How does an antibody grip a surface where greasy side chains lie among charged ones and exposed backbone needs hydrogen-bond partners? This site on a bacterial RNA-binding protein poses that problem: covering a hydrophobic group is usually favorable, but a polar group stripped of water needs something in return.

Target sequence: MVELEKVLLNLVTPMVEEANSLDVRQMPSLNENEIILYVYAKSEDVARLIGRQGSMASALRQMMSIASRIEDKKITIKFETLTL

Starting antibody Fv: VH: QVQLVQSGAEVKKPGSSVKVSCKASGYSSTGSAVHWVRQAPGQGLEWIGYILLNEDLLEYNQNFKDKATITADESTNTAYMELSSLRSEDTAFYFCARSKKSSMYWGQGTTVTVSS VL: DIQLTQSPSSLSASVGDRVTMSCKSSQSLKLRVNHINVVAWYQQKPGKAPKLLIYWGDTLQSGVPSRFSGSGSGTDFTLTISSLQPEDIATYYCHQGMGPPTFGGGTKLEIK

The two are predicted to dock like this:
Amino acid sequence: MVELEKVLLNLVTPMVEEANSLDVRQMPSLNENEIILYVYAKSEDVARLIGRQGSMASALRQMMSIASRIEDKKITIKFETLTL
Amino acid sequence: QVQLVQSGAEVKKPGSSVKVSCKASGYSSTGSAVHWVRQAPGQGLEWIGYILLNEDLLEYNQNFKDKATITADESTNTAYMELSSLRSEDTAFYFCARSKKSSMYWGQGTTVTVSS
Amino acid sequence: DIQLTQSPSSLSASVGDRVTMSCKSSQSLKLRVNHINVVAWYQQKPGKAPKLLIYWGDTLQSGVPSRFSGSGSGTDFTLTISSLQPEDIATYYCHQGMGPPTFGGGTKLEIK
């Protein structure tokens, strides 16, 4: 089974300027049919990853389904800024 | 050099609202987050919330979700925080803060006093 | 929410003393990729905005005296002042920047 956190990390790493300040964590969900992944990055990289009107976030979700070979659950990607 | 300038002190009656501004002077910083922090007299620091200046991400401390409204105007490099339904316990210093590179910049603070 | 517990709540020491204070997190603040800790230490003097001393757990901010150091990892963090100076009278806050930021309750440092 491909680890979802590593898959998402590999997808976002080339999109950020500071990959050394990047992390991905899967978080608990009350819904068995939902997978929640958090991407942590500096604020400028979070803005990059979200994109205009969330278009990049939607694309990441679609690529996640393909790369992870998971099609029977909803994958939710959320972003948090790392703060000094 | 980045400087954060907050609007001036406010004295308000209970039940009213107040809007505090925080303008960065100097360089514009795309994707920068602006944080709001409260400090009641003699108390510690409480995080209120933050906003990315382009309004892509907005988060609140749960305790302030019904009290504070944070907005931003990217074109003027200014963030705003509005406090509603003011009560005497809302009397505090209110700071804005934002990071640039490996530095944290703080506004001078805005005193909000709520009294009859 | 990630809670930060600072101890002691107040501390009294003499000029020249080595001073330590603790910050404990309810969750790990260590990034898995690069093992940095998303922890900062702030100094605040009365009537002033907080001043960043230490970020990423152990990195000294530019312009901060080298007598200040940060250590720890994961959930346990320490701020150390190697030789206390009169100007170090302040309240010290730890801060976590992983997810919604939070502050510890502070350690008030006084000179005997």

All structures and binding effects here come from computation rather than experiment. Antibody residues carry the prefix HC (heavy chain) or LC (light chain) and are numbered sequentially along each chain; residues without a prefix belong to the target. Each mutant is compared with the parent sequence, the best design so far.

What does HC S102T + LC R32P + LC A40E do to the starting design?

Result: It is predicted to impair binding severely. LC R32, in CDR-L1, forms a salt bridge with E5 and a backbone hydrogen bond to D23, while HC S102 and LC A40 graze L84. The mutant cannot be placed reliably on the target. Proline's missing backbone NH could be responsible, as could a new charge beside L84.

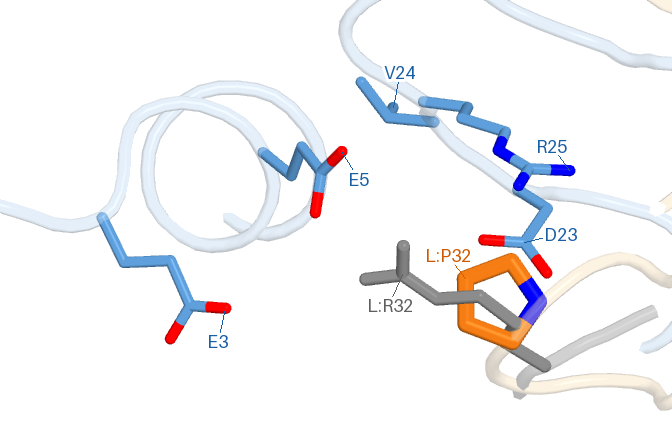
LC R32P near E5, D23 and R25, with the old side chain gray, the new one orange and target residues blue. Throughout, dashed lines are the polar contacts of just the one model drawn; the description keeps to bonds found in a majority of the models.

How does LC L31M + LC R32L + LC V38L, all in CDR-L1, fare?

Result: This set is predicted to impair binding. In the parent sequence, LC L31 rests against S21, D23 and L82, and LC V38 also meets L82. Reshaping both may spoil that fit, and LC L32 cannot form a salt bridge, but no dependable model of the complex is available to check.

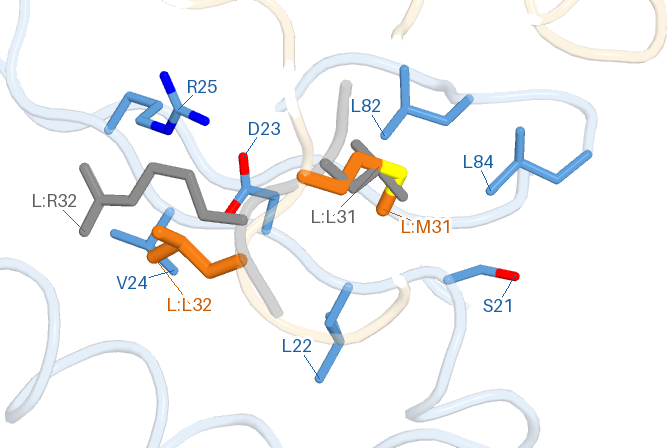
LC L31M + LC R32L near S21, D23, R25 and L82.

What about HC E59Y + LC R32I + LC W56Y?

Result: Together they are predicted to impair binding. Replacing HC E59 removes a negative charge near E80, but the other mutations remove the partner of E5 and shrink the ring lying against L84. The mutant's position on the target is uncertain, so the cause stays open.

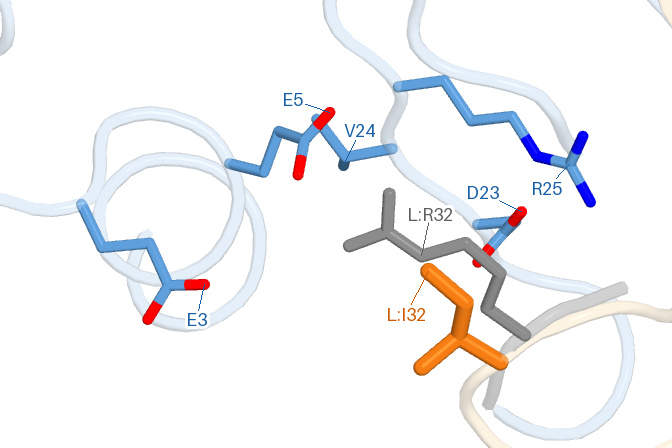
LC R32I near E5, D23 and R25.

Does HC G31F + HC S32N + LC G99F help?

Result: It is predicted to impair binding. HC F31 leans on E44 and LC F99 on Y40 and E80, but the backbone hydrogen bond from HC G31 to S43 disappears, and HC N32 finds no lasting partner. The added packing may not repay the loss of glycine's compactness and backbone freedom.

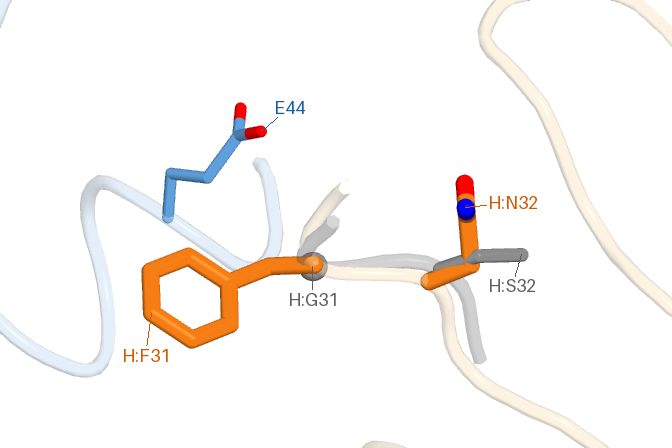
HC G31F + HC S32N near E44, with the old binder laid onto the new pose.

What happens with LC V33R alone?

Result: It is predicted to improve binding, and this mutant becomes the parent sequence. Valine meets only L9. Arginine keeps that contact, reaches N20, and hydrogen-bonds to T13 and the A19 backbone, so its long stem and polar tip appear to suit this mixed patch. Elsewhere, LC G99 gains a backbone hydrogen bond with T81, while several contacts with L84 fade.

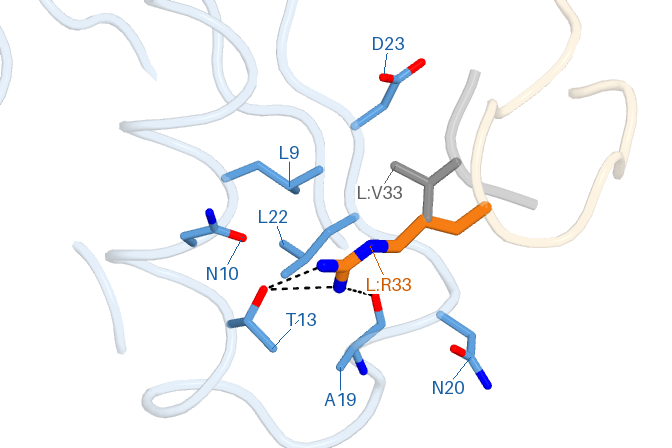
LC V33R near L9, T13, A19 and N20.

How does HC N54Y, in CDR-H2, compare?

Result: The mutation is predicted to impair binding. Asparagine only brushes A47, and tyrosine makes no persistent contact. LC W56 regains L84, but LC G99 loses its bond with T81 and LC P100 leaves E80, suggesting that the ring shifts the fit without contributing itself.

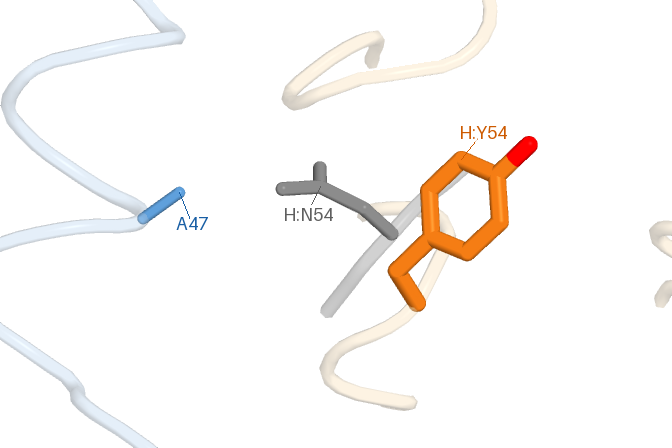
HC N54Y near A47.

What is the effect of HC S99F + LC A40W + LC G99V?

Result: These mutations are predicted to impair binding greatly. HC S99 and LC A40 are small residues bordering L84, and LC G99 pairs with the T81 backbone. No trustworthy bound arrangement emerges, but since all three grow, crowding around the end of the target chain is plausible.

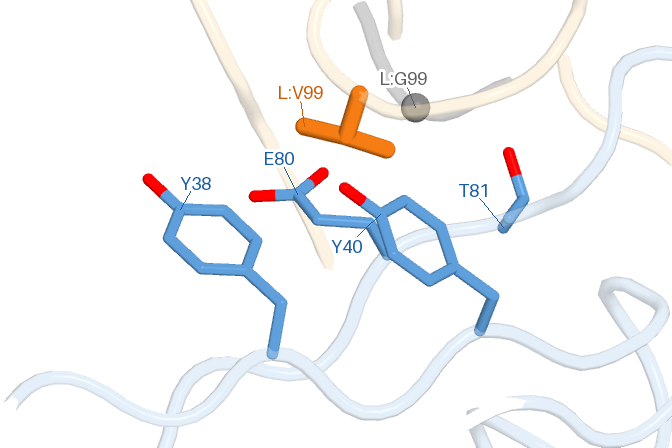
LC G99V near Y40, E80 and T81.

And HC N54F + HC S103L + LC G99D?

Result: This combination is also predicted to impair binding greatly. LC D99 loses the backbone bond with T81 and presses a negative charge against E80. HC F54 finds no stable partner, and HC L103, like the serine, only skims L84. Repulsion is a likely contributor, though it is not tested separately.

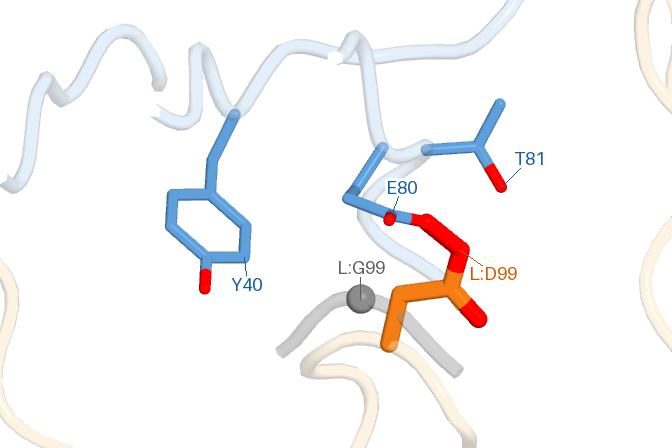
LC G99D near Y40, E80 and T81.

Where does HC E55V + HC L57F + LC R33N lead?

Result: It is predicted to improve binding, and all three mutations enter the parent sequence. HC E55 has no regular contact, whereas valine sits against A47. HC F57 replaces leucine's glancing contacts with packing against I50 and F79, and HC L52 now meets V46. LC N33 trades arginine's network for a hydrogen bond to the L22 backbone. Better coverage of the hydrophobic patch by CDR-H2 may explain the gain, but no single mutation can be credited.

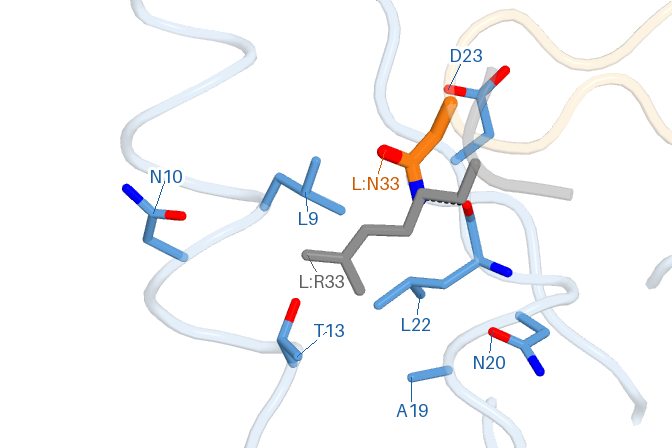
LC R33N near L9, T13, A19 and L22.

What does LC M98F, in CDR-L3, do?

Result: Predicted binding is about the same, and the parent sequence stays. Methionine touches Y40, while phenylalanine spans R25, Y40 and L82. A wider footprint does not by itself guarantee a gain.

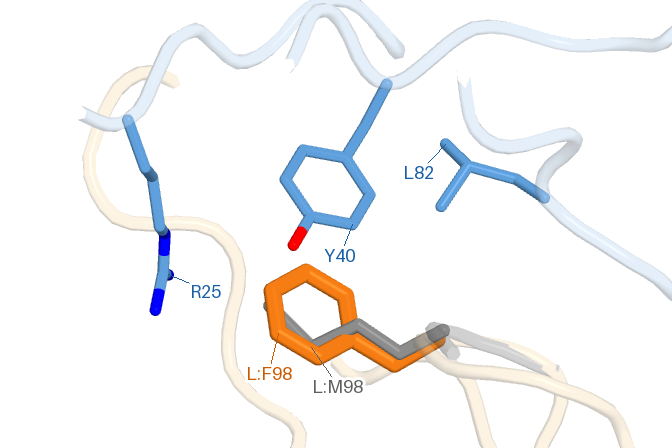
LC M98F near R25, Y40 and L82.

How about HC S32N, in CDR-H1?

Result: Binding is predicted to be essentially unchanged, so the mutation is not kept. Serine scarcely reaches S43, whereas asparagine hydrogen-bonds to its side chain and backbone and lies against E44. These bonds may merely replace ones made with water.

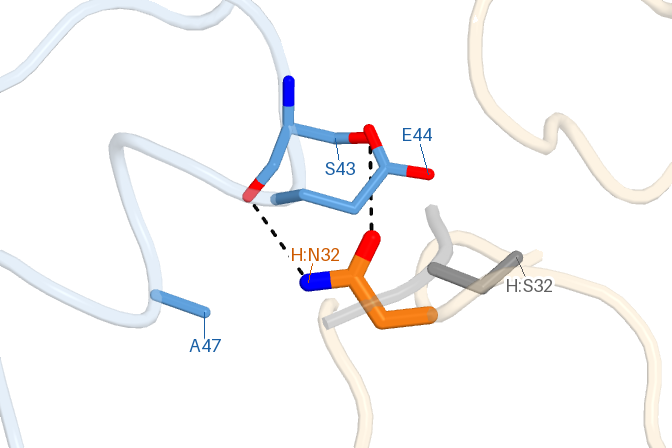
HC S32N near S43, E44 and A47.

What comes of HC S32N + HC M104I + LC M98F?

Result: The trio is predicted to improve binding and is carried into the parent sequence. HC N32 hydrogen-bonds to E44, LC F98 again covers R25, Y40 and L82, and HC I104 touches L84 more lightly than methionine does. Two of these mutations are neutral alone, so the gain could come from HC M104I or from the combination. The contacts do not settle which.

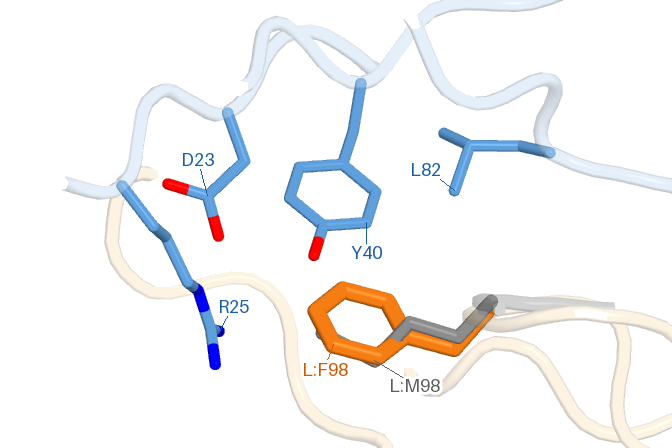
LC M98F near D23, R25, Y40 and L82.

Does HC S99Q + HC S102P + LC R32Y help?

Result: It is predicted to impair binding. HC Q99 gains hydrogen bonds to the backbone of L82 and L84, but HC P102 loses serine's bond to K42, and LC Y32 gives up the E5 salt bridge. The lost contacts, or strain from a larger residue and a proline in CDR-H3, could outweigh the new bonds.

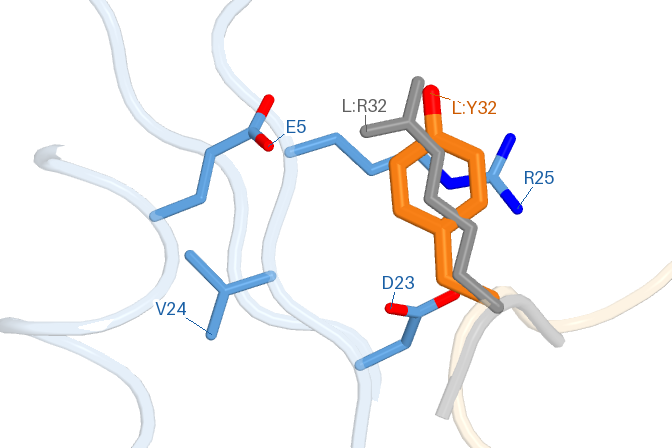
LC R32Y near E5, D23 and R25.

How does HC S102G + LC L31A + LC N33L fare?

Result: This mutant is predicted to impair binding sharply. Glycine lacks the hydroxyl that bonds to K42, alanine removes most of the side chain lying against S21 and L82, and leucine replaces an asparagine now only loosely touching L9, L22 and D23. Lost contacts are a reasonable guess, as the complex cannot be modelled with confidence.

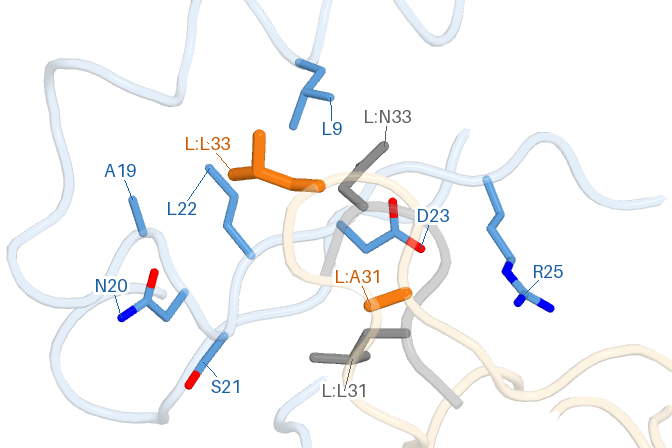
LC L31A + LC N33L near L9, S21, L22 and D23.

What happens with HC G31K?

Result: Lysine here is predicted to impair binding. It reaches E44 and A47, but brings its positive charge near R48, and this position loses its backbone bond to S43, although HC A33 gains one. The phenylalanine mutant loses the same bond, suggesting that glycine suits this close approach.

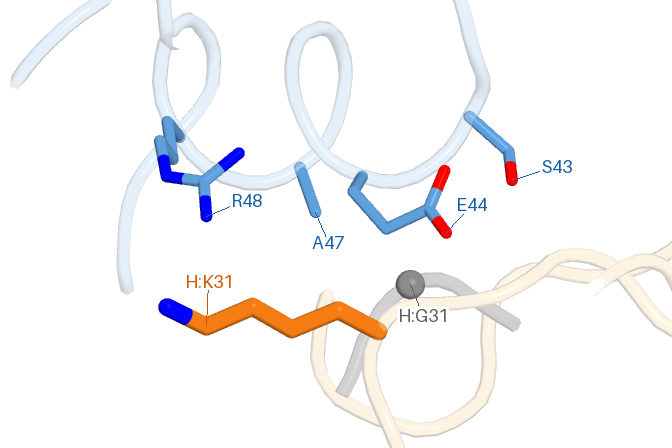
HC G31K near S43, E44, A47 and R48.

What about HC K101W + HC S102W + HC I104Y, all in CDR-H3?

Result: The three rings are predicted to impair binding. HC W101 keeps the backbone bond to E44 and spreads over E17, E18, K42, E44 and D45. HC W102 swaps the K42 hydrogen bond for packing against E18, K42 and L84, and HC Y104 settles on L84. Covering so many charges without neutralizing them probably costs more than the packing returns.

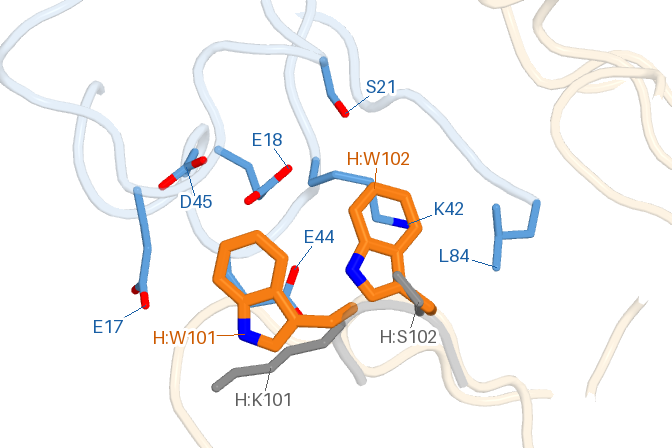
HC K101W + HC S102W near E17, E18, K42, E44, D45 and L84.

Does HC S29F, in CDR-H1, make a difference?

Result: It is predicted to impair binding severely. Neither serine nor phenylalanine holds a contact with the target, yet nearby HC G31 loses its bond to S43. The effect seems indirect, perhaps through a change in loop shape.

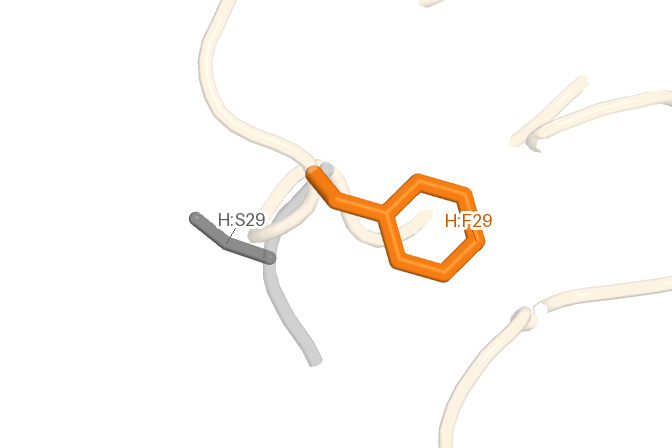
HC S29F, with the old binder laid onto the new pose and no target residue close enough to draw.

What does LC R32Y do on its own?

Result: It is predicted to leave binding much as it is, and is not adopted. Tyrosine keeps the backbone bond to D23 and the packing against D23 and R25. It loses both the E5 salt bridge and the repulsion from R25, which may cancel. This points to the CDR-H3 mutations as the likelier problem in HC S99Q + HC S102P + LC R32Y.

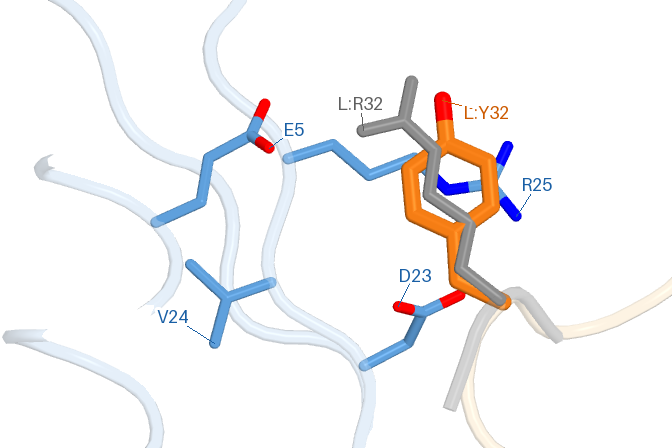
LC R32Y near E5, D23, V24 and R25.

The best design is the starting Fv with HC S32N + HC E55V + HC L57F + HC M104I + LC V33N + LC M98F. It is predicted to bind far better than the start, with moderate confidence in the modelled interface.

Final sequence: VH: QVQLVQSGAEVKKPGSSVKVSCKASGYSSTGNAVHWVRQAPGQGLEWIGYILLNVDFLEYNQNFKDKATITADESTNTAYMELSSLRSEDTAFYFCARSKKSSIYWGQGTTVTVSS VL: DIQLTQSPSSLSASVGDRVTMSCKSSQSLKLRNNHINVVAWYQQKPGKAPKLLIYWGDTLQSGVPSRFSGSGSGTDFTLTISSLQPEDIATYYCHQGFGPPTFGGGTKLEIK

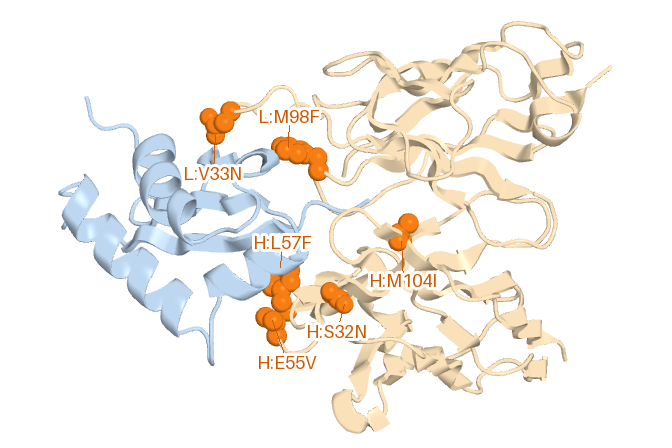
The whole final complex, with the target pale blue, the binder pale orange and side chains that differ from the start as orange spheres.

The predictions favor a binder that encloses the target's T81 to L84 segment. HC Y50, HC H35, LC V38, LC Y55 and LC P101 pack around it, while LC Y42, LC H95 and LC G97 hydrogen-bond to its backbone. They also favor hydrophobic residues at HC 52, 55 and 57 over V46, A47, I50 and F79. A ring at LC 98 fits against R25, Y40 and L82, though it accompanies a gain only in combination.

Around K42, S43 and E44, the preference is for hydrogen bonds from compact residues: glycine at HC 31, asparagine at HC 32 and serine at HC 102. CDR-L1 supplies backbone bonds to D23 and R25 and a leucine at LC 31, with either arginine or tyrosine acceptable at LC 32.

The predictions discourage large side chains at HC 29, 31 and 54. With less certainty, because the evidence comes from combined mutations, they also argue against replacing LC G99, especially with an acid beside E80, enlarging LC A40 next to L84, and laying big aromatic rings across the target's charged surface.